Side-chain changes in a minibinder against a bacterial DUF3768 protein

The starting design is a 64-residue minibinder that rests mainly against a helix of a bacterial DUF3768 domain-containing protein.

Target: MHDTTDLSCARQRTERIALLNDAARQGRDRTARIVMTSGLLAEFSGDTVADSMMAQARLMAALRHCTFAPDSPERDFASMDVDGIKVLMKIDYFDTELAFGSEDPANPAMTRRVITLMRPADY

Starting binder: MEFLLQEFTYKKDKKEVFEIVKENISKDTLIEIIEKLKKFIKENGKIFASLLKILEEYYKENYS

From the binder's third helix, T29, E32, I33, K36 and F40 cover target V49, A50, M53, M54, A57 and R58, and K36 forms a salt bridge with target D51. Binder loop residues I47 and F48 extend this cover to target M60 and R64. In the binder's first helix, L5 lies on the same target helix, while Q6 and Y10 hydrogen-bond to the target backbone at I34 and A24, respectively. However plausible, all structures and binding effects here are computed rather than measured.

Problem. Predict the effect of Q6F/E7V on complex formation.

Solution. Complex formation is predicted to be disfavoured relative to the start. Phenylalanine cannot replace the hydrogen bond from Q6 to the target's I34 backbone, neither new residue keeps a lasting contact, and binder L5 leaves target M53, Q56 and M60. E7 only grazed target R33, so Q6F is the likelier cause, though it is not isolated.

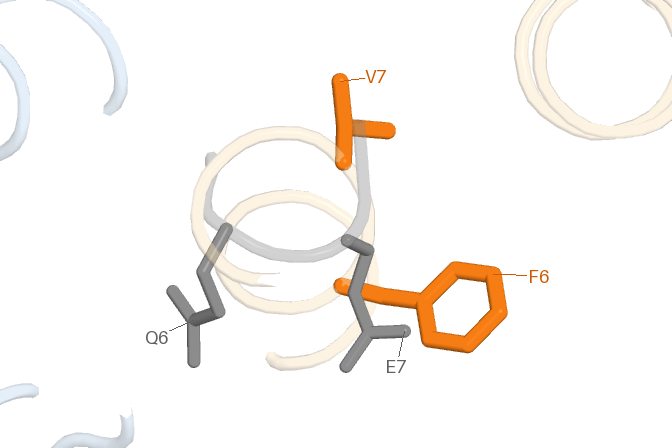
Q6F/E7V with the old binder overlaid on the new pose and no target residue near enough to draw; close-ups show old side chains gray, new ones orange and target residues blue. The close-ups each come from a single predicted structure, whose polar contacts are dashed; only those that persist from model to model count as bonds in the text.

Problem. Is predicted binding preserved, improved or reduced following Y10Q?

Solution. Preserved, and the starting design stays. Y10 packed on target I34 and bonded to the A24 backbone, whereas glutamine bonds to the I34 backbone. One polar attachment may substitute for the other.

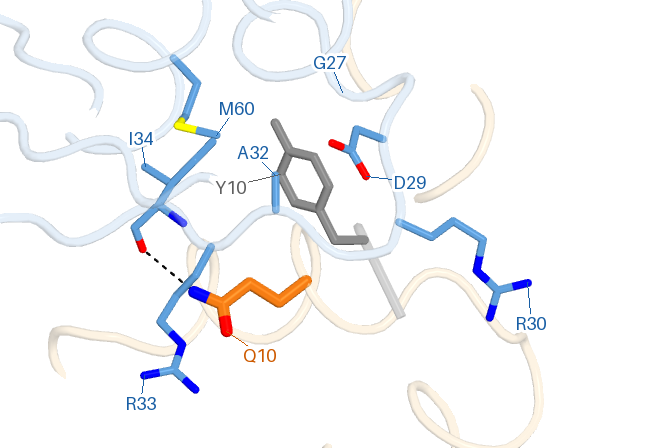
Y10Q near target R30, A32, R33 and I34.

Problem. How does E32S/I33V compare with the best design so far in predicted affinity?

Solution. It falls short. S32 loses glutamate's hydrogen bond to target T48 and scarcely reaches A50. V33 still meets target A50 and M53, with less bulk than isoleucine. Either shortening could loosen the fit.

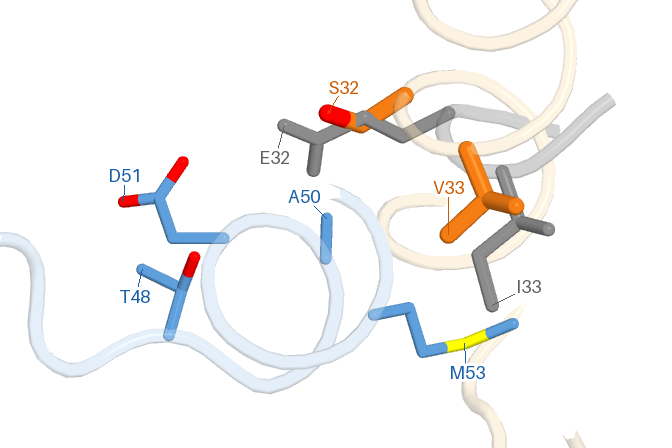
E32S/I33V beside target T48, A50, D51 and M53.

Problem. What would you expect if E32D were applied to the binder?

Solution. Expect stronger binding, probably; E32D is carried forward. Aspartate also gives up the bond to target T48, but stays against A50. Its shorter reach may ease the repulsion between glutamate and nearby target D51.

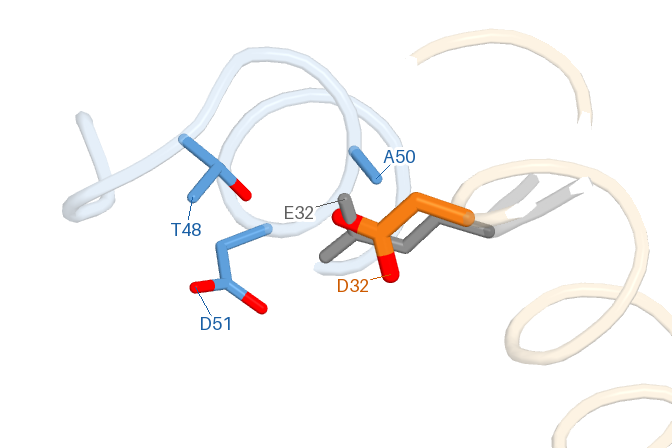
E32D beside target T48, A50 and D51.

Problem. Predict how T29D affects complex formation.

Solution. It is predicted to be disfavoured relative to the E32D design. Both residues rest on target V49, so the contacts alone do not explain this. A charge may simply be costly beside that nonpolar side chain.

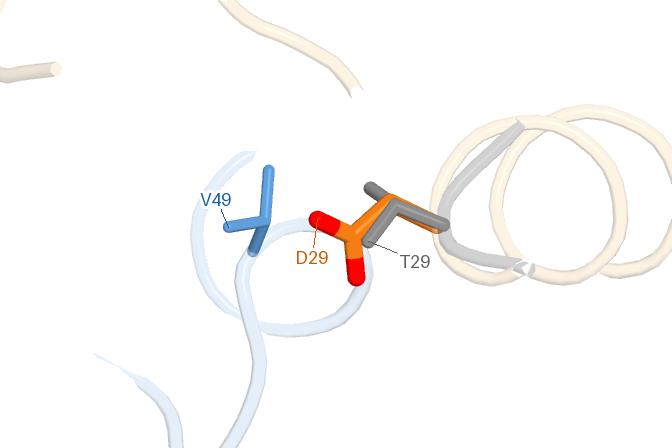
T29D beside target V49.

Problem. Does F40L/F48I preserve, improve or reduce predicted binding?

Solution. It reduces it greatly, leaving no reliable placement of the binder. F40 covered target A57 and R58, and F48 covered A57 and M60. Broad rings plausibly fill the space over a small alanine better than branched chains, though either mutation could be responsible.

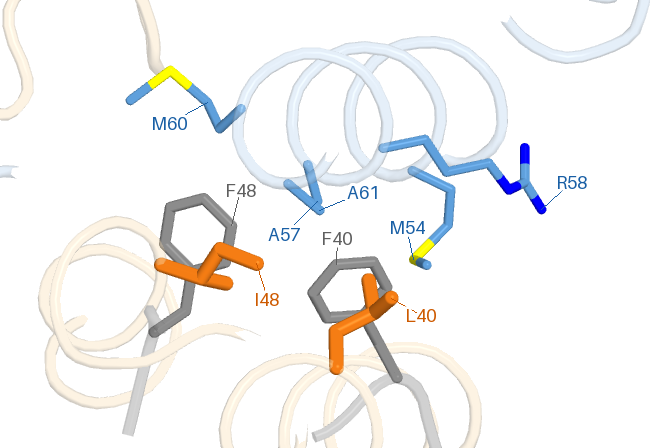
F40L/F48I near target A57, R58 and M60.

Problem. How does the modelled affinity of L5Y/K11L compare with that of the best design so far?

Solution. It falls far short, and the binding position becomes uncertain. In the E32D design, L5 meets target Q56, while K11 lies on target R30 and bonds to the A32 backbone. Removing lysine's amine or burying tyrosine's hydroxyl could each be costly.

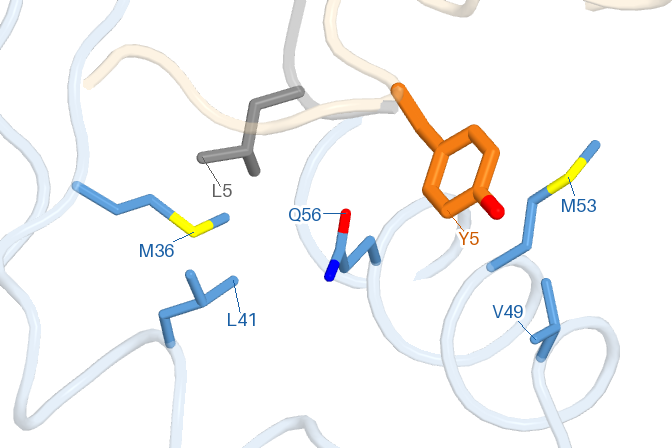
L5Y near target M36, L41, M53 and Q56.

Problem. What would you expect from L5H?

Solution. Expect much weaker binding, with no dependable pose. Leucine lay against target Q56, near several methionines, and the more polar histidine probably suits those surroundings poorly.

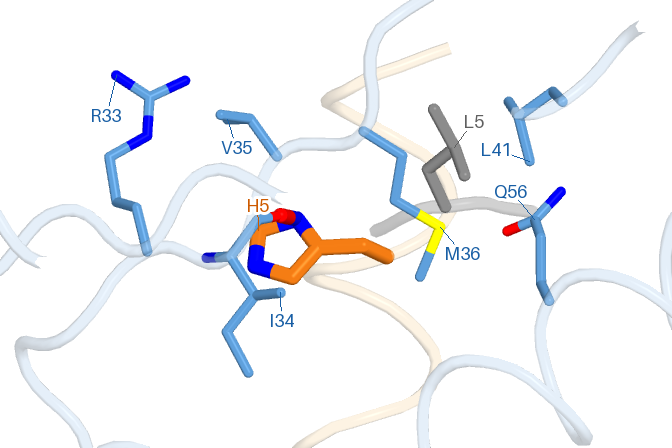
L5H near target I34, V35, M36 and Q56.

Problem. Predict the effect of F8Q/L37V on complex formation.

Solution. It is predicted to be strongly disfavoured, and no convincing arrangement emerges. F8 rested on target M53, and L37 on target M54. Making one polar and the other smaller likely strips hydrophobic cover from these methionines.

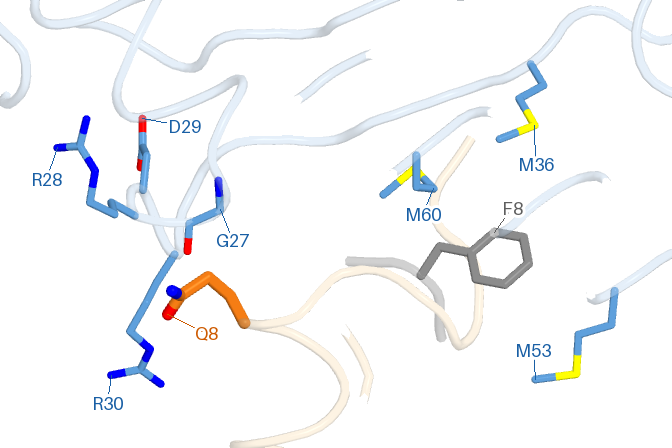
F8Q overlaid on the earlier pose, near target R30, M36, M53 and M60.

Problem. Is predicted binding preserved, improved or reduced following M1L/L5F?

Solution. Reduced. F5 meets target M53 and A57 where leucine met Q56, but L1 drops methionine's contact with target V49, and binder K11 no longer packs on target R30. The shares of the two mutations cannot be separated.

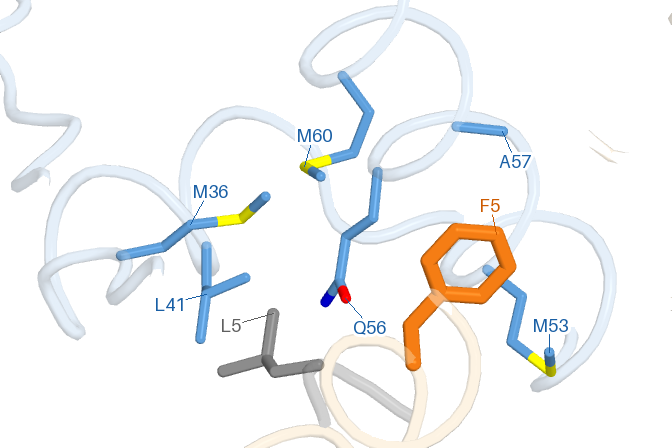
L5F near target M53, Q56, A57 and M60.

Problem. Where does F8Y/I33T stand against the best design so far in predicted affinity?

Solution. Far below it. The binder shifts, Y8 loses phenylalanine's hold on target M53, and T33 keeps M53 but loses target A50. Both mutations add a hydroxyl to a nonpolar contact, a plausible source of the penalty.

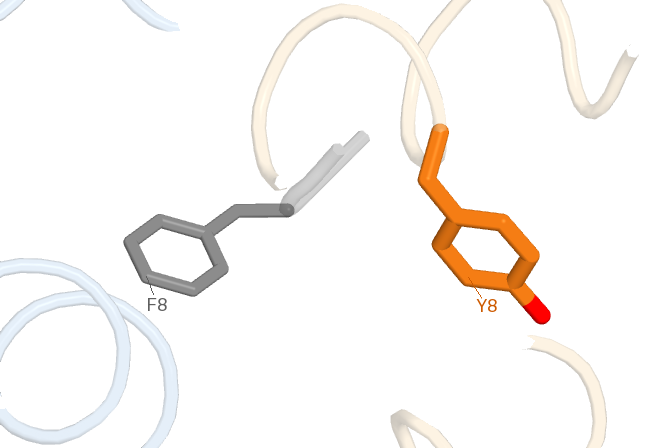
F8Y with the old binder overlaid on the new pose and no target residue near enough to draw.

Problem. What would you expect if L4R/F48K were applied?

Solution. Expect far weaker binding, with no trustworthy pose. L4 lay on target M53, and F48 on target A57 and M60. Charges are probably hard to bury there, and target R58 and R64 may repel the lysine.

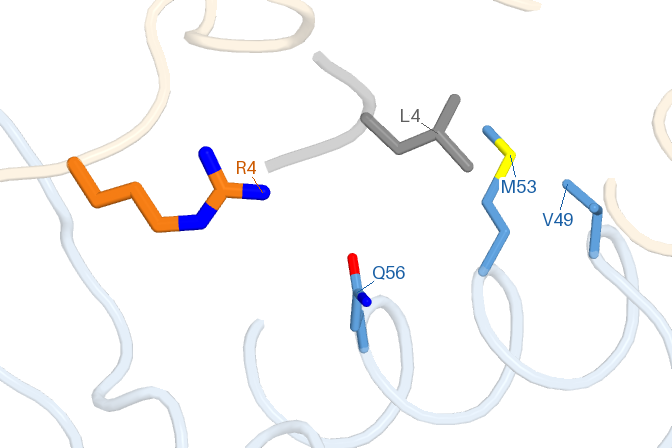
L4R overlaid on the earlier pose, near target V49, M53 and Q56.

Problem. Predict how F40E/I47S affects complex formation.

Solution. It is predicted to be heavily disfavoured, and the binder cannot be placed reliably. F40 covered target A57 and R58, while I47 covered target A61 and R64. Although arginines might seem to invite polar partners, this stretch appears to prefer nonpolar bulk.

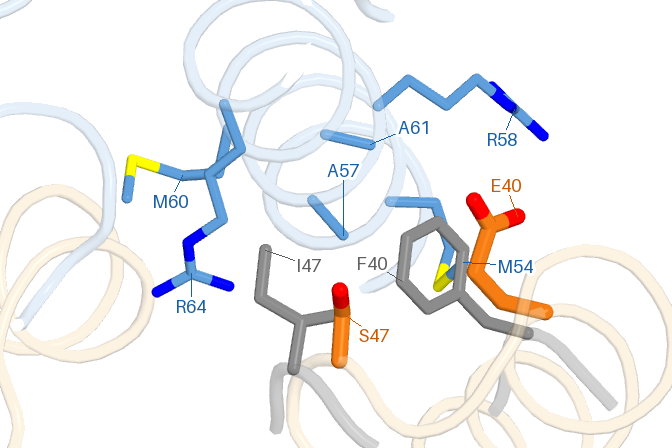
F40E/I47S near target A57, R58, A61 and R64.

Problem. Does L5F/F8I preserve, improve or reduce predicted binding?

Solution. It reduces it sharply. F5 spreads beyond target Q56 onto M53, A57 and M60, but I8 only brushes M53, where F8 had packed. The binder moves and its I47 leaves target A61. Isoleucine, branched close to the backbone, may fit this helical position badly.

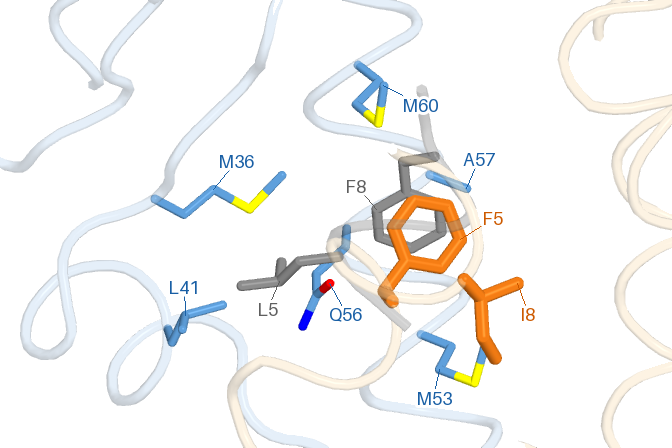
L5F/F8I near target M53, Q56, A57 and M60.

Problem. How does L5F/K11A compare with the best design so far in predicted affinity?

Solution. It outperforms it, and both mutations join E32D. In a shifted pose, F5 covers target M53, Q56, A57 and M60 and gains a backbone hydrogen bond with Q56, while binder F3 reaches M53. A11 gives up lysine's bond to target A32 and only skims R30. Releasing that tether may let the ring settle, but neither mutation is tested alone.

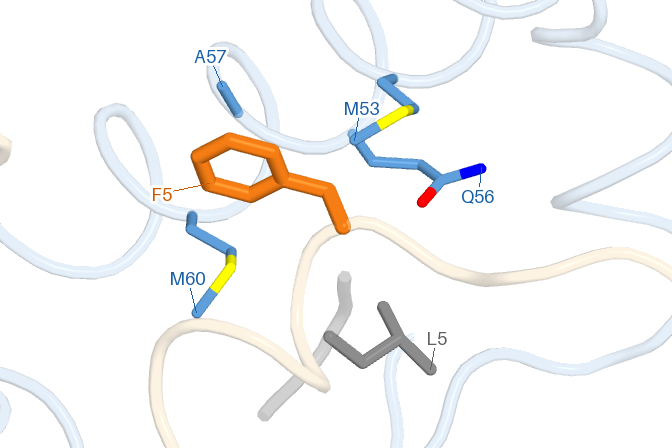
L5F with the old binder overlaid on the new pose, near target M53, Q56, A57 and M60.

Problem. What would you expect from F3Q?

Solution. Expect weaker binding, likely, so F3 stays. Glutamine trades target M53 for V35, M36 and L41 and bonds to the M36 backbone, while binder L4 leaves target L41. The new contacts apparently do not repay the lost packing.

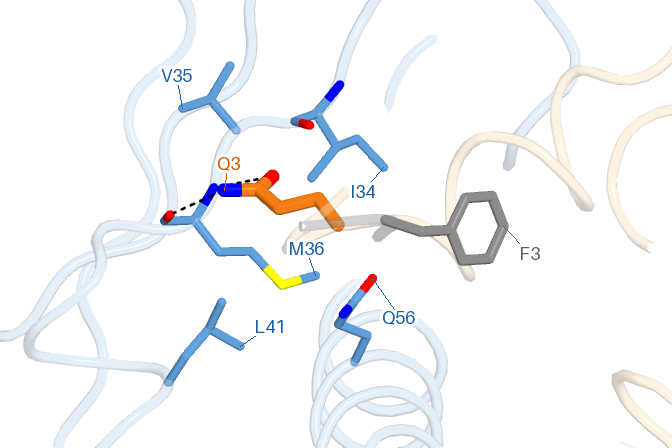
F3Q with the old binder overlaid on the new pose, near target V35, M36 and L41.

Problem. Predict the effect of F3Q/F8L on complex formation.

Solution. It is predicted to be favoured, and both mutations are kept. Q3 leaves target M53 to bond with the backbone of I34 and M36. L8 has only slight contact with M53, which binder L4 now covers while gaining a backbone hydrogen bond with target Q56. Since F3Q alone does worse, F8L makes the difference in this setting. Leucine, nonpolar and comfortable in a helix, may give the neighbouring residues room to settle.

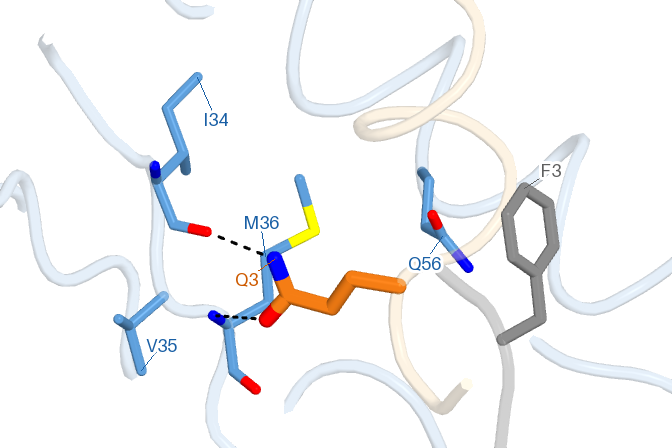
F3Q with the old binder overlaid on the new pose, near target I34, V35, M36 and Q56.

The best design overall carries F3Q/L5F/F8L/K11A/E32D. It is predicted to bind far better than the start, and its interface is modelled with confidence.

Final binder: MEQLFQELTYAKDKKEVFEIVKENISKDTLIDIIEKLKKFIKENGKIFASLLKILEEYYKENYS

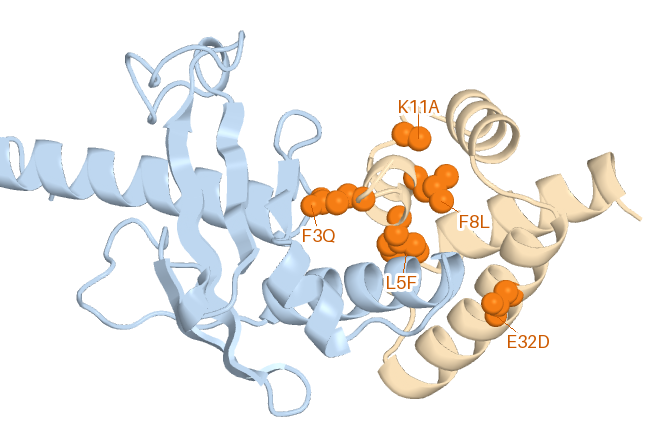
The final complex, with the target pale blue, the binder pale orange and side chains that differ from the start as orange spheres.

The predictions favour nonpolar cover along the target helix from V49 to R64, supplied by binder L4, F5, I33, L37, F40, I47 and F48. Polar residues border it: binder Q3 and Q6 bond to the backbone of the target strand, K36 pairs with target D51, and aspartate is preferred to glutamate at binder position 32. Some choices depend on their company, as F5 comes out ahead only alongside A11, and Q3 only alongside L8.

The predictions disfavour histidine at binder position 5 and aspartate at 29. On the less specific evidence of paired mutations, they also argue against removing Q6, putting isoleucine or a polar group at position 8, and making the nonpolar cover smaller or more polar, especially around F40, I47 and F48.